The target is an HDOD domain-containing protein from Rhodocyclales.

Target sequence: MRTIDESRLEEALKGVSIPSCPAILTELLAELRKPQANGKRVAQLISQDVGLAAMVVKSANSPLFGSARQIASVADAIKLLGFSTVSNLVCEGLLRSTIGTQDASLERFWDSSVHTASVMAELAGRLGGAPRDTAYTFGLFRDCGIPLLVQRFPGYKKVLGTANEKTDQVFTAIEDEALSTNHAVLGYFLARSWGLTDVVSQGILCHHDYSLLEDPAGLDSASRSLIALNVLAEHIVSHYLRVRQDMEWIKAGERVAAYFGMPLADLEDLAEDLLYQLDERRNQES

Starting minibinder sequence: MRADEAARALLSRLASADPEEAVRLFKDKQDEIGLPSEQREFALRAWEEVFQIRKGNSEMYRRFARILALFLAFQYDQRQEERRRR

Here is the predicted structure of the unmutated complex.
Amino acid sequence: MRTIDESRLEEALKGVSIPSCPAILTELLAELRKPQANGKRVAQLISQDVGLAAMVVKSANSPLFGSARQIASVADAIKLLGFSTVSNLVCEGLLRSTIGTQDASLERFWDSSVHTASVMAELAGRLGGAPRDTAYTFGLFRDCGIPLLVQRFPGYKKVLGTANEKTDQVFTAIEDEALSTNHAVLGYFLARSWGLTDVVSQGILCHHDYSLLEDPAGLDSASRSLIALNVLAEHIVSHYLRVRQDMEWIKAGERVAAYFGMPLADLEDLAEDLLYQLDERRNQES
Amino acid sequence: MRADEAARALLSRLASADPEEAVRLFKDKQDEIGLPSEQREFALRAWEEVFQIRKGNSEMYRRFARILALFLAFQYDQRQEERRRR
């Protein structure tokens, strides 16, 4: 006999659909795992899709990369920005086109994901703990369960709003109470289905469990670092996008400071430095 | 008992089992589930990872394991529906 909780969970999951990974992205991720990725192969993969190639060129010309000249092709983007950067832009475009919705309210979600991915890569360079490209991928994918839940549950945006405002509960526990599932678990399923690395997938599964910054419990050290970097990255991005105070920073900022062995004030100084750099880039584009 | 009912019952049993038992039971019985080999590899890795991370917290383990089992059952139903369309 099933319990009431089992029946609620079965009903909650019945309509959730993890989209298939686009074939181009599967090939790209396989190439990125090679010790020596073939940039020519990657350029060929991207160029097979005119829309994707155009999106890469448009994204590569954004102020995030500070290019001195206009980039006109995928090959130029790779030459100027490097293979890893262009591969990350492709992942962004494919993820957005595959799991995105026509829901205009998700524009802020995608803005947050893109900026978090970029800030994650910068923080990994400054603080260590994970490779820059791994940090970028984590920032891009960590919340990809949110669009899936928005599509499945008409009331999810209200649940998300409540979770974003609480300081005395784990973010995913609020979702669990309302839906019997949460965005970190669904993001993990997508990450695994799409062949993301163990480090990224485990980090996504656990990215709201800040006790793991103190007691690892079997989580890889790189995954723990990604969780810590992400808390700081979201803090920076929330200020850059002029949103309300990031409640996850209130919950975990001291733990992040302890994790990196730094006074909290030093992390706040680092956050202010990066925020200033982001603001300078945006003002130069106006 | 129908084959699809047996597969769902196996997945439900895995969700309620102790972590080590669930991983071993899945390895022993995975051919009975009827999923393609890549989805079975996905399931095995997911169960092993949940065990490694959550074995010290059986409530969290059982929650994730139940969600995984129902997700796999849903994929099984989708595969059966695709077979009928042929």

However plausible, the structures and binding effects described here are computed, not measured.

What does F42L/E49D/R63N/F71Y do to the starting binder?

Result: The predicted effect is neutral, so the start remains the current lead. In binder helix 3, Asp49 keeps glutamate's bonds to target Tyr188, Arg192 and Gln202 while avoiding the like charge of target Asp198, but Leu42 loses target Phe189. In helix 4, Asn63 gives up a salt bridge to target Asp176, and Tyr71 keeps phenylalanine's partners. Gains and losses may cancel.

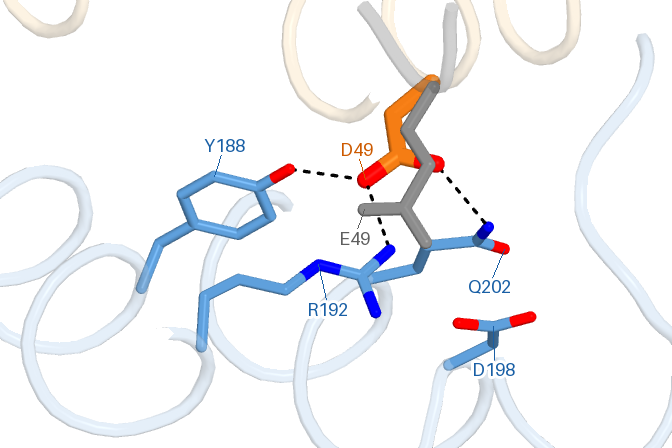
E49D beside target Tyr188, Arg192, Asp198 and Gln202, with the old side chain gray, the new one orange and target residues blue. Each close-up shows one of several predicted models, with close polar atoms joined by dashes; the text counts only contacts that most of the models share.

How does E49D/K55R/L70Y fare?

Result: The modelled interface improves, and this mutant becomes the current lead. The shorter Asp49 again keeps its bonds away from target Asp198. Tyr70, in helix 4, lies against target Leu9 and Glu10 but loses Leu13, while the binder's loop residue Arg55 makes no lasting contact. Both E49D mutants add contacts from binder Arg54 to target Ser211 and Ala217, so these alone cannot explain the gain.

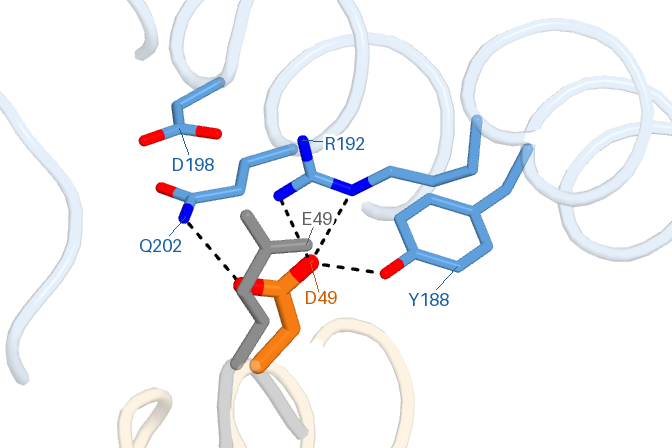
E49D among target Tyr188, Arg192, Asp198 and Gln202.

What follows from A46L/I53V/R63E/F64Y?

Result: The predicted effect is strongly negative. Glu63 loses the salt bridge to target Asp176, whose charge it now shares. Nearby, Tyr64 hydrogen-bonds to target Thr172 but leaves Tyr188 and Phe189, perhaps because its hydroxyl suits that hydrophobic patch poorly. In helix 3, Leu46 touches more of the target than alanine did, and Val53 keeps isoleucine's partners.

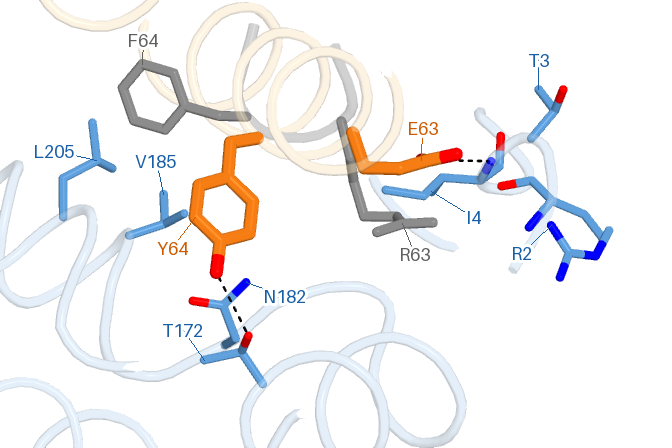
F64Y and R63E near target Ile4, Thr172, Val185 and Leu205.

What happens with D49N/Q52R/F64W/Y70F?

Result: The modelled interface deteriorates sharply, and the binder cannot be placed reliably. Asn49 lacks the charge that paired with target Arg192, and Trp64 may crowd the space by target Val185 and Leu205. Phe70 drops a hydroxyl, and Arg52 replaces a glutamine that only grazed the target. No single cause can be identified.

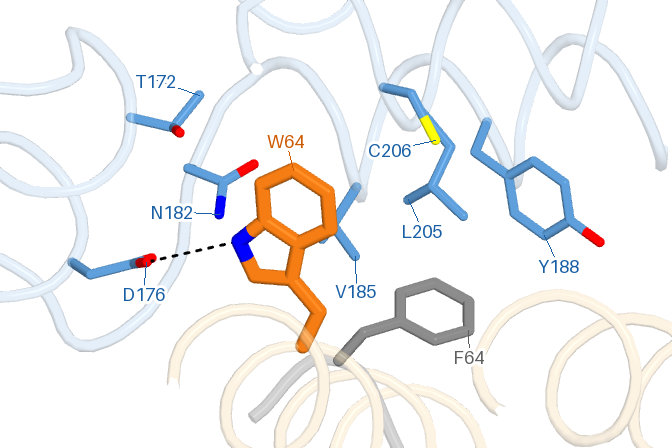
F64W with target Val185, Tyr188 and Leu205.

Where does D49S/L68A/Y70K lead?

Result: The predicted effect is heavily negative, with no trustworthy binding arrangement. Ser49 cannot form the salt bridge, Ala68 shortens a helix 4 side chain that met target Phe189, and Lys70 puts a charge where a ring covered target Leu9. Any of these could contribute.

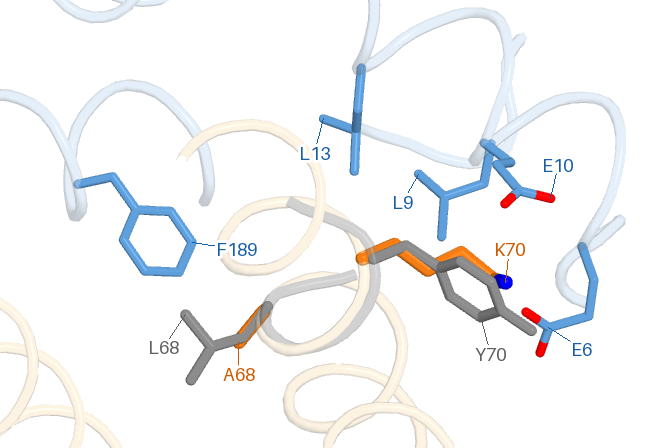
Y70K and L68A near target Leu9, Glu10 and Phe189.

How does the current lead respond to I33F/F42R/Q52E/F74L?

Result: Its modelled interface deteriorates severely, leaving the binder's position uncertain. Binder Phe42 rested against target Phe189 and Arg192, and an arginine there might repel the latter. Leu74 removes a helix 4 ring from beside target Lys14. Binder positions 33, in helix 2, and 52 had little or no contact to lose.

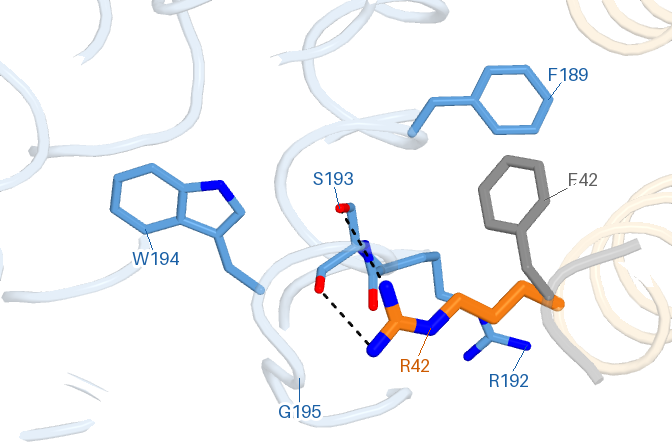
F42R beside target Phe189 and Arg192.

What comes of S16A/M60S/L68I/Y70H?

Result: The predicted effect is negative. In helix 4, the small Ser60 loses methionine's contact with target Asp209. Ile68 still meets target Phe189, His70 reaches target Leu9, Glu10 and Leu13, and binder position 16, in helix 1, stays clear of the target. Shortening residue 60 is a plausible but unproven cause.

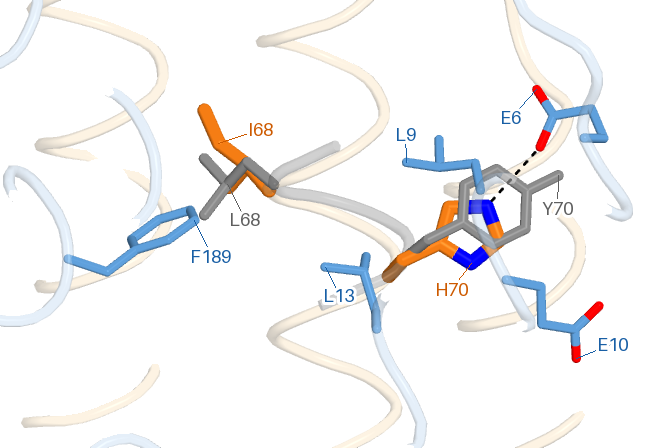
Y70H and L68I with target Leu9, Glu10, Leu13 and Phe189.

What is the effect of R54Y/F64Y/L68N/F74W?

Result: The modelled interface deteriorates, even though Trp74 spreads further along the target and hydrogen-bonds to its Val16 backbone. Tyr54 trades the loop arginine's salt bridge with target Asp209 for a hydrogen bond. Tyr64 again loses target Tyr188 and Phe189, and Asn68 sets a polar amide against the latter, probably a poor match.

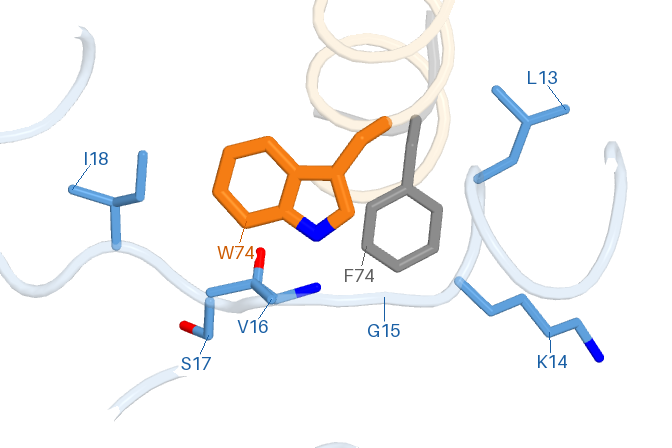
F74W along target Leu13, Lys14, Val16 and Ser17.

What about S16Y/D49E/R54N?

Result: The predicted effect is strongly negative, and the binder shifts. Glu49 returns its charge to the vicinity of target Asp198 and loses the hydrogen bond to target Gln202. Asn54 keeps none of arginine's contacts, binder Met60 and Tyr61 let go of target Asp209, and Tyr16 merely brushes target Glu6.

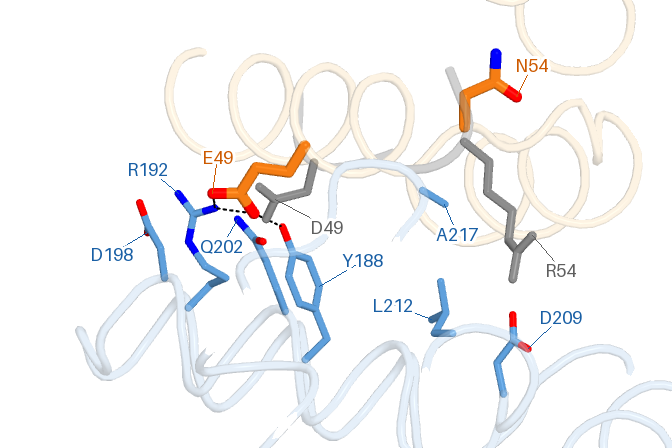
D49E and R54N with target Arg192, Asp198, Gln202 and Asp209.

How does S16T/M60Y/A73L/Q78R compare?

Result: The modelled interface improves, making this the current lead. Where methionine touched target Asp209, Tyr60 lies against target Thr172 and Leu205 and hydrogen-bonds to the latter's backbone, using both ring and hydroxyl. Further along helix 4, Arg78 gains a hydrogen bond to the target's Val16 backbone. Either could help, while binder Thr16 and Leu73 add little or no contact.

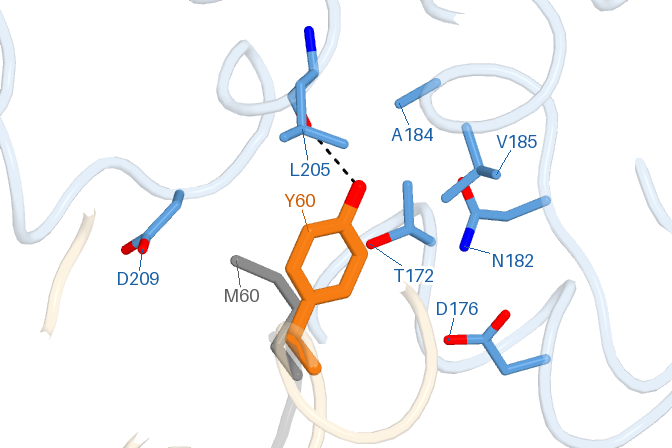
M60Y among target Thr172, Leu205 and Asp209.

What does R62E/Y70F/F71G/F74L bring?

Result: The modelled interface deteriorates greatly, and the binder moves. Gly71 removes the ring that met target Ile18 and Phe189, Phe70 only skims target Leu9 and Leu13, and Leu74 loses target Lys14. Binder position 62 makes no lasting contact either way. Stripping two rings from this face of helix 4 probably undermines its fit.

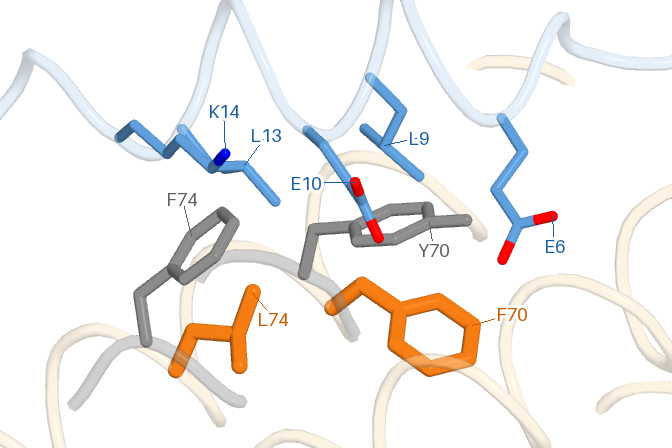
Y70F and F74L near target Leu9, Leu13 and Lys14.

How does M1S/A3G/F51L/F74Y turn out?

Result: The predicted effect is positive, and the mutant takes over as the current lead. Tyr74 keeps target Lys14, exchanges Leu13 for Gly15, and hydrogen-bonds to the Gly15 backbone, something phenylalanine's side chain cannot do. The other mutations have no lasting target contact, so Tyr74 is the likeliest contributor, though indirect effects remain possible.

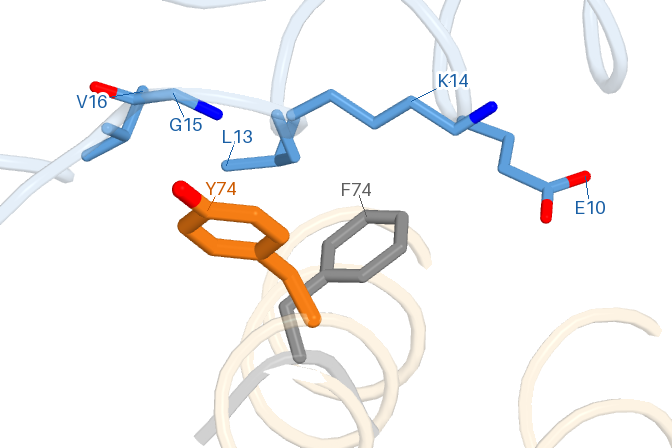
F74Y beside target Leu13, Lys14 and Gly15.

What happens under F42K/Y60E/Y74F?

Result: The predicted effect is severely negative, and no dependable placement emerges. Lys42 puts a positive charge where a ring met target Arg192, Glu60 removes the ring lying on target Leu205, and Phe74 lacks the hydroxyl. Earlier leads managed with Phe74, so the new charges are more suspect.

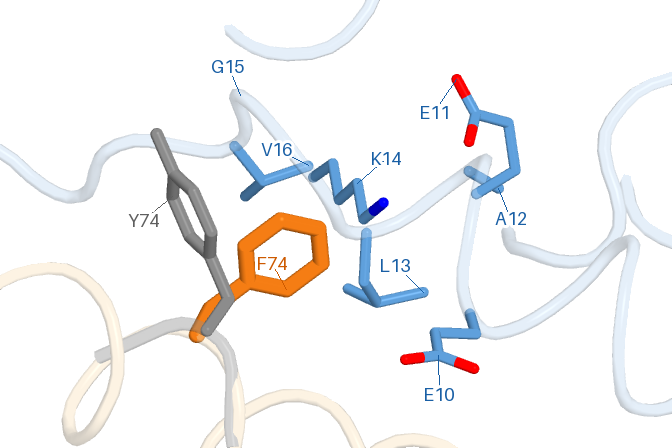
Y74F near target Lys14 and Gly15, with the mutant laid onto the earlier design's pose.

What does R63Y/F64Y/I67Y/L68M do?

Result: The modelled interface deteriorates markedly, despite new hydrogen bonds from Tyr64 to target Asp176 and Asn182 and from Tyr67 to target Thr181. Tyr63 forfeits the Asp176 salt bridge, and Tyr64 leaves target Tyr188 and Leu205, while Met68 still meets target Phe189. The new rings in helix 4 may favor polar partners at the expense of hydrophobic fit.

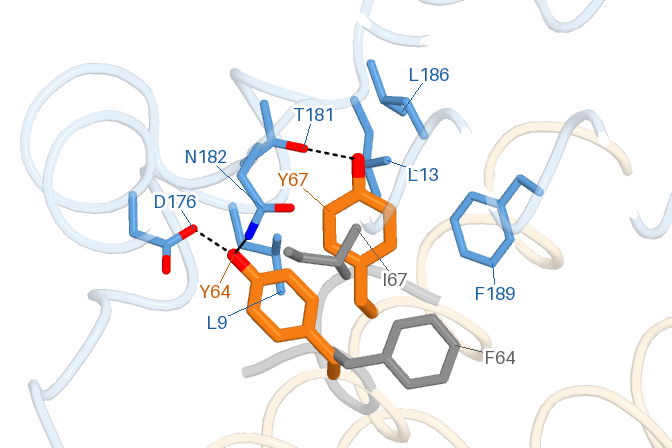
I67Y and F64Y with target Asp176, Thr181, Asn182 and Phe189.

And Q52K/I53L/R54Y/I67M?

Result: The predicted effect is positive, giving a new current lead. Lys52 swaps glutamine's hydrogen bonds for a salt bridge to target Asp220. Leu53 keeps target Cys206 and Leu219, and the flexible Met67 retains target Leu9, Leu13, Thr181 and Val185, losing Phe189. Tyr54 gives up all of arginine's contacts, showing that they are dispensable here, while binder Arg55 now meets target Ala217. The new charge pair may help, but is not tested alone.

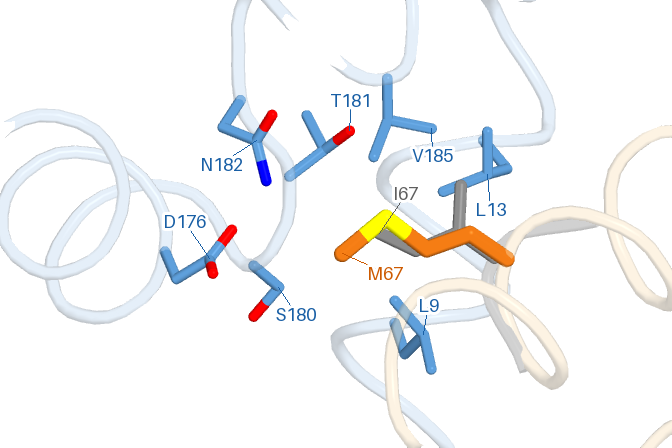
I67M among target Leu9, Leu13, Thr181 and Val185.

This mutant is the best overall, predicted to be far better than the start, with a confidently modelled interface.

Final sequence: SRGDEAARALLSRLATADPEEAVRLFKDKQDEIGLPSEQREFALRAWEDVLKLYRGNSEYYRRFARMLAYFLLYQYDRRQEERRRR

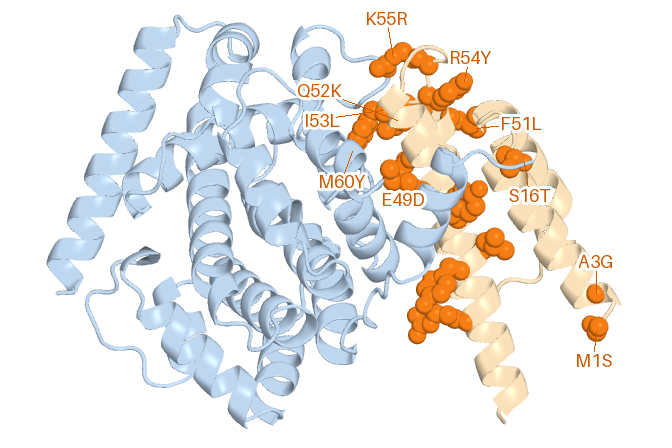
The whole final complex, with the target pale blue, the binder pale orange and side chains that differ from the start as orange spheres.

What does this target want from a binder?

Although mutations always come in groups, the predictions favor a hydrophobic face on helix 4: Phe64 against target Val185, Tyr188 and Leu205, methionine or isoleucine at 67 by target Leu9 and Leu13, and Leu68 and an aromatic residue at 71 against target Phe189. Binder tyrosines suit the margins, with 60 and 74 reaching the target backbone and 70 covering target Leu9 and Glu10.

On helix 3, they favor a short acid at 49 to engage target Tyr188, Arg192 and Gln202 while avoiding Asp198. Hydrophobic residues suit binder positions 42 and 53, and lysine at 52 can pair with target Asp220.

Changes to avoid, on this evidence, are a positive charge at binder position 42, an uncharged residue at 49, a small or acidic one at 60, tyrosine or tryptophan at 64, replacing Leu68, and removing the rings at 71 and 74. Extra hydrogen bonds do not appear to compensate for a disturbed hydrophobic core.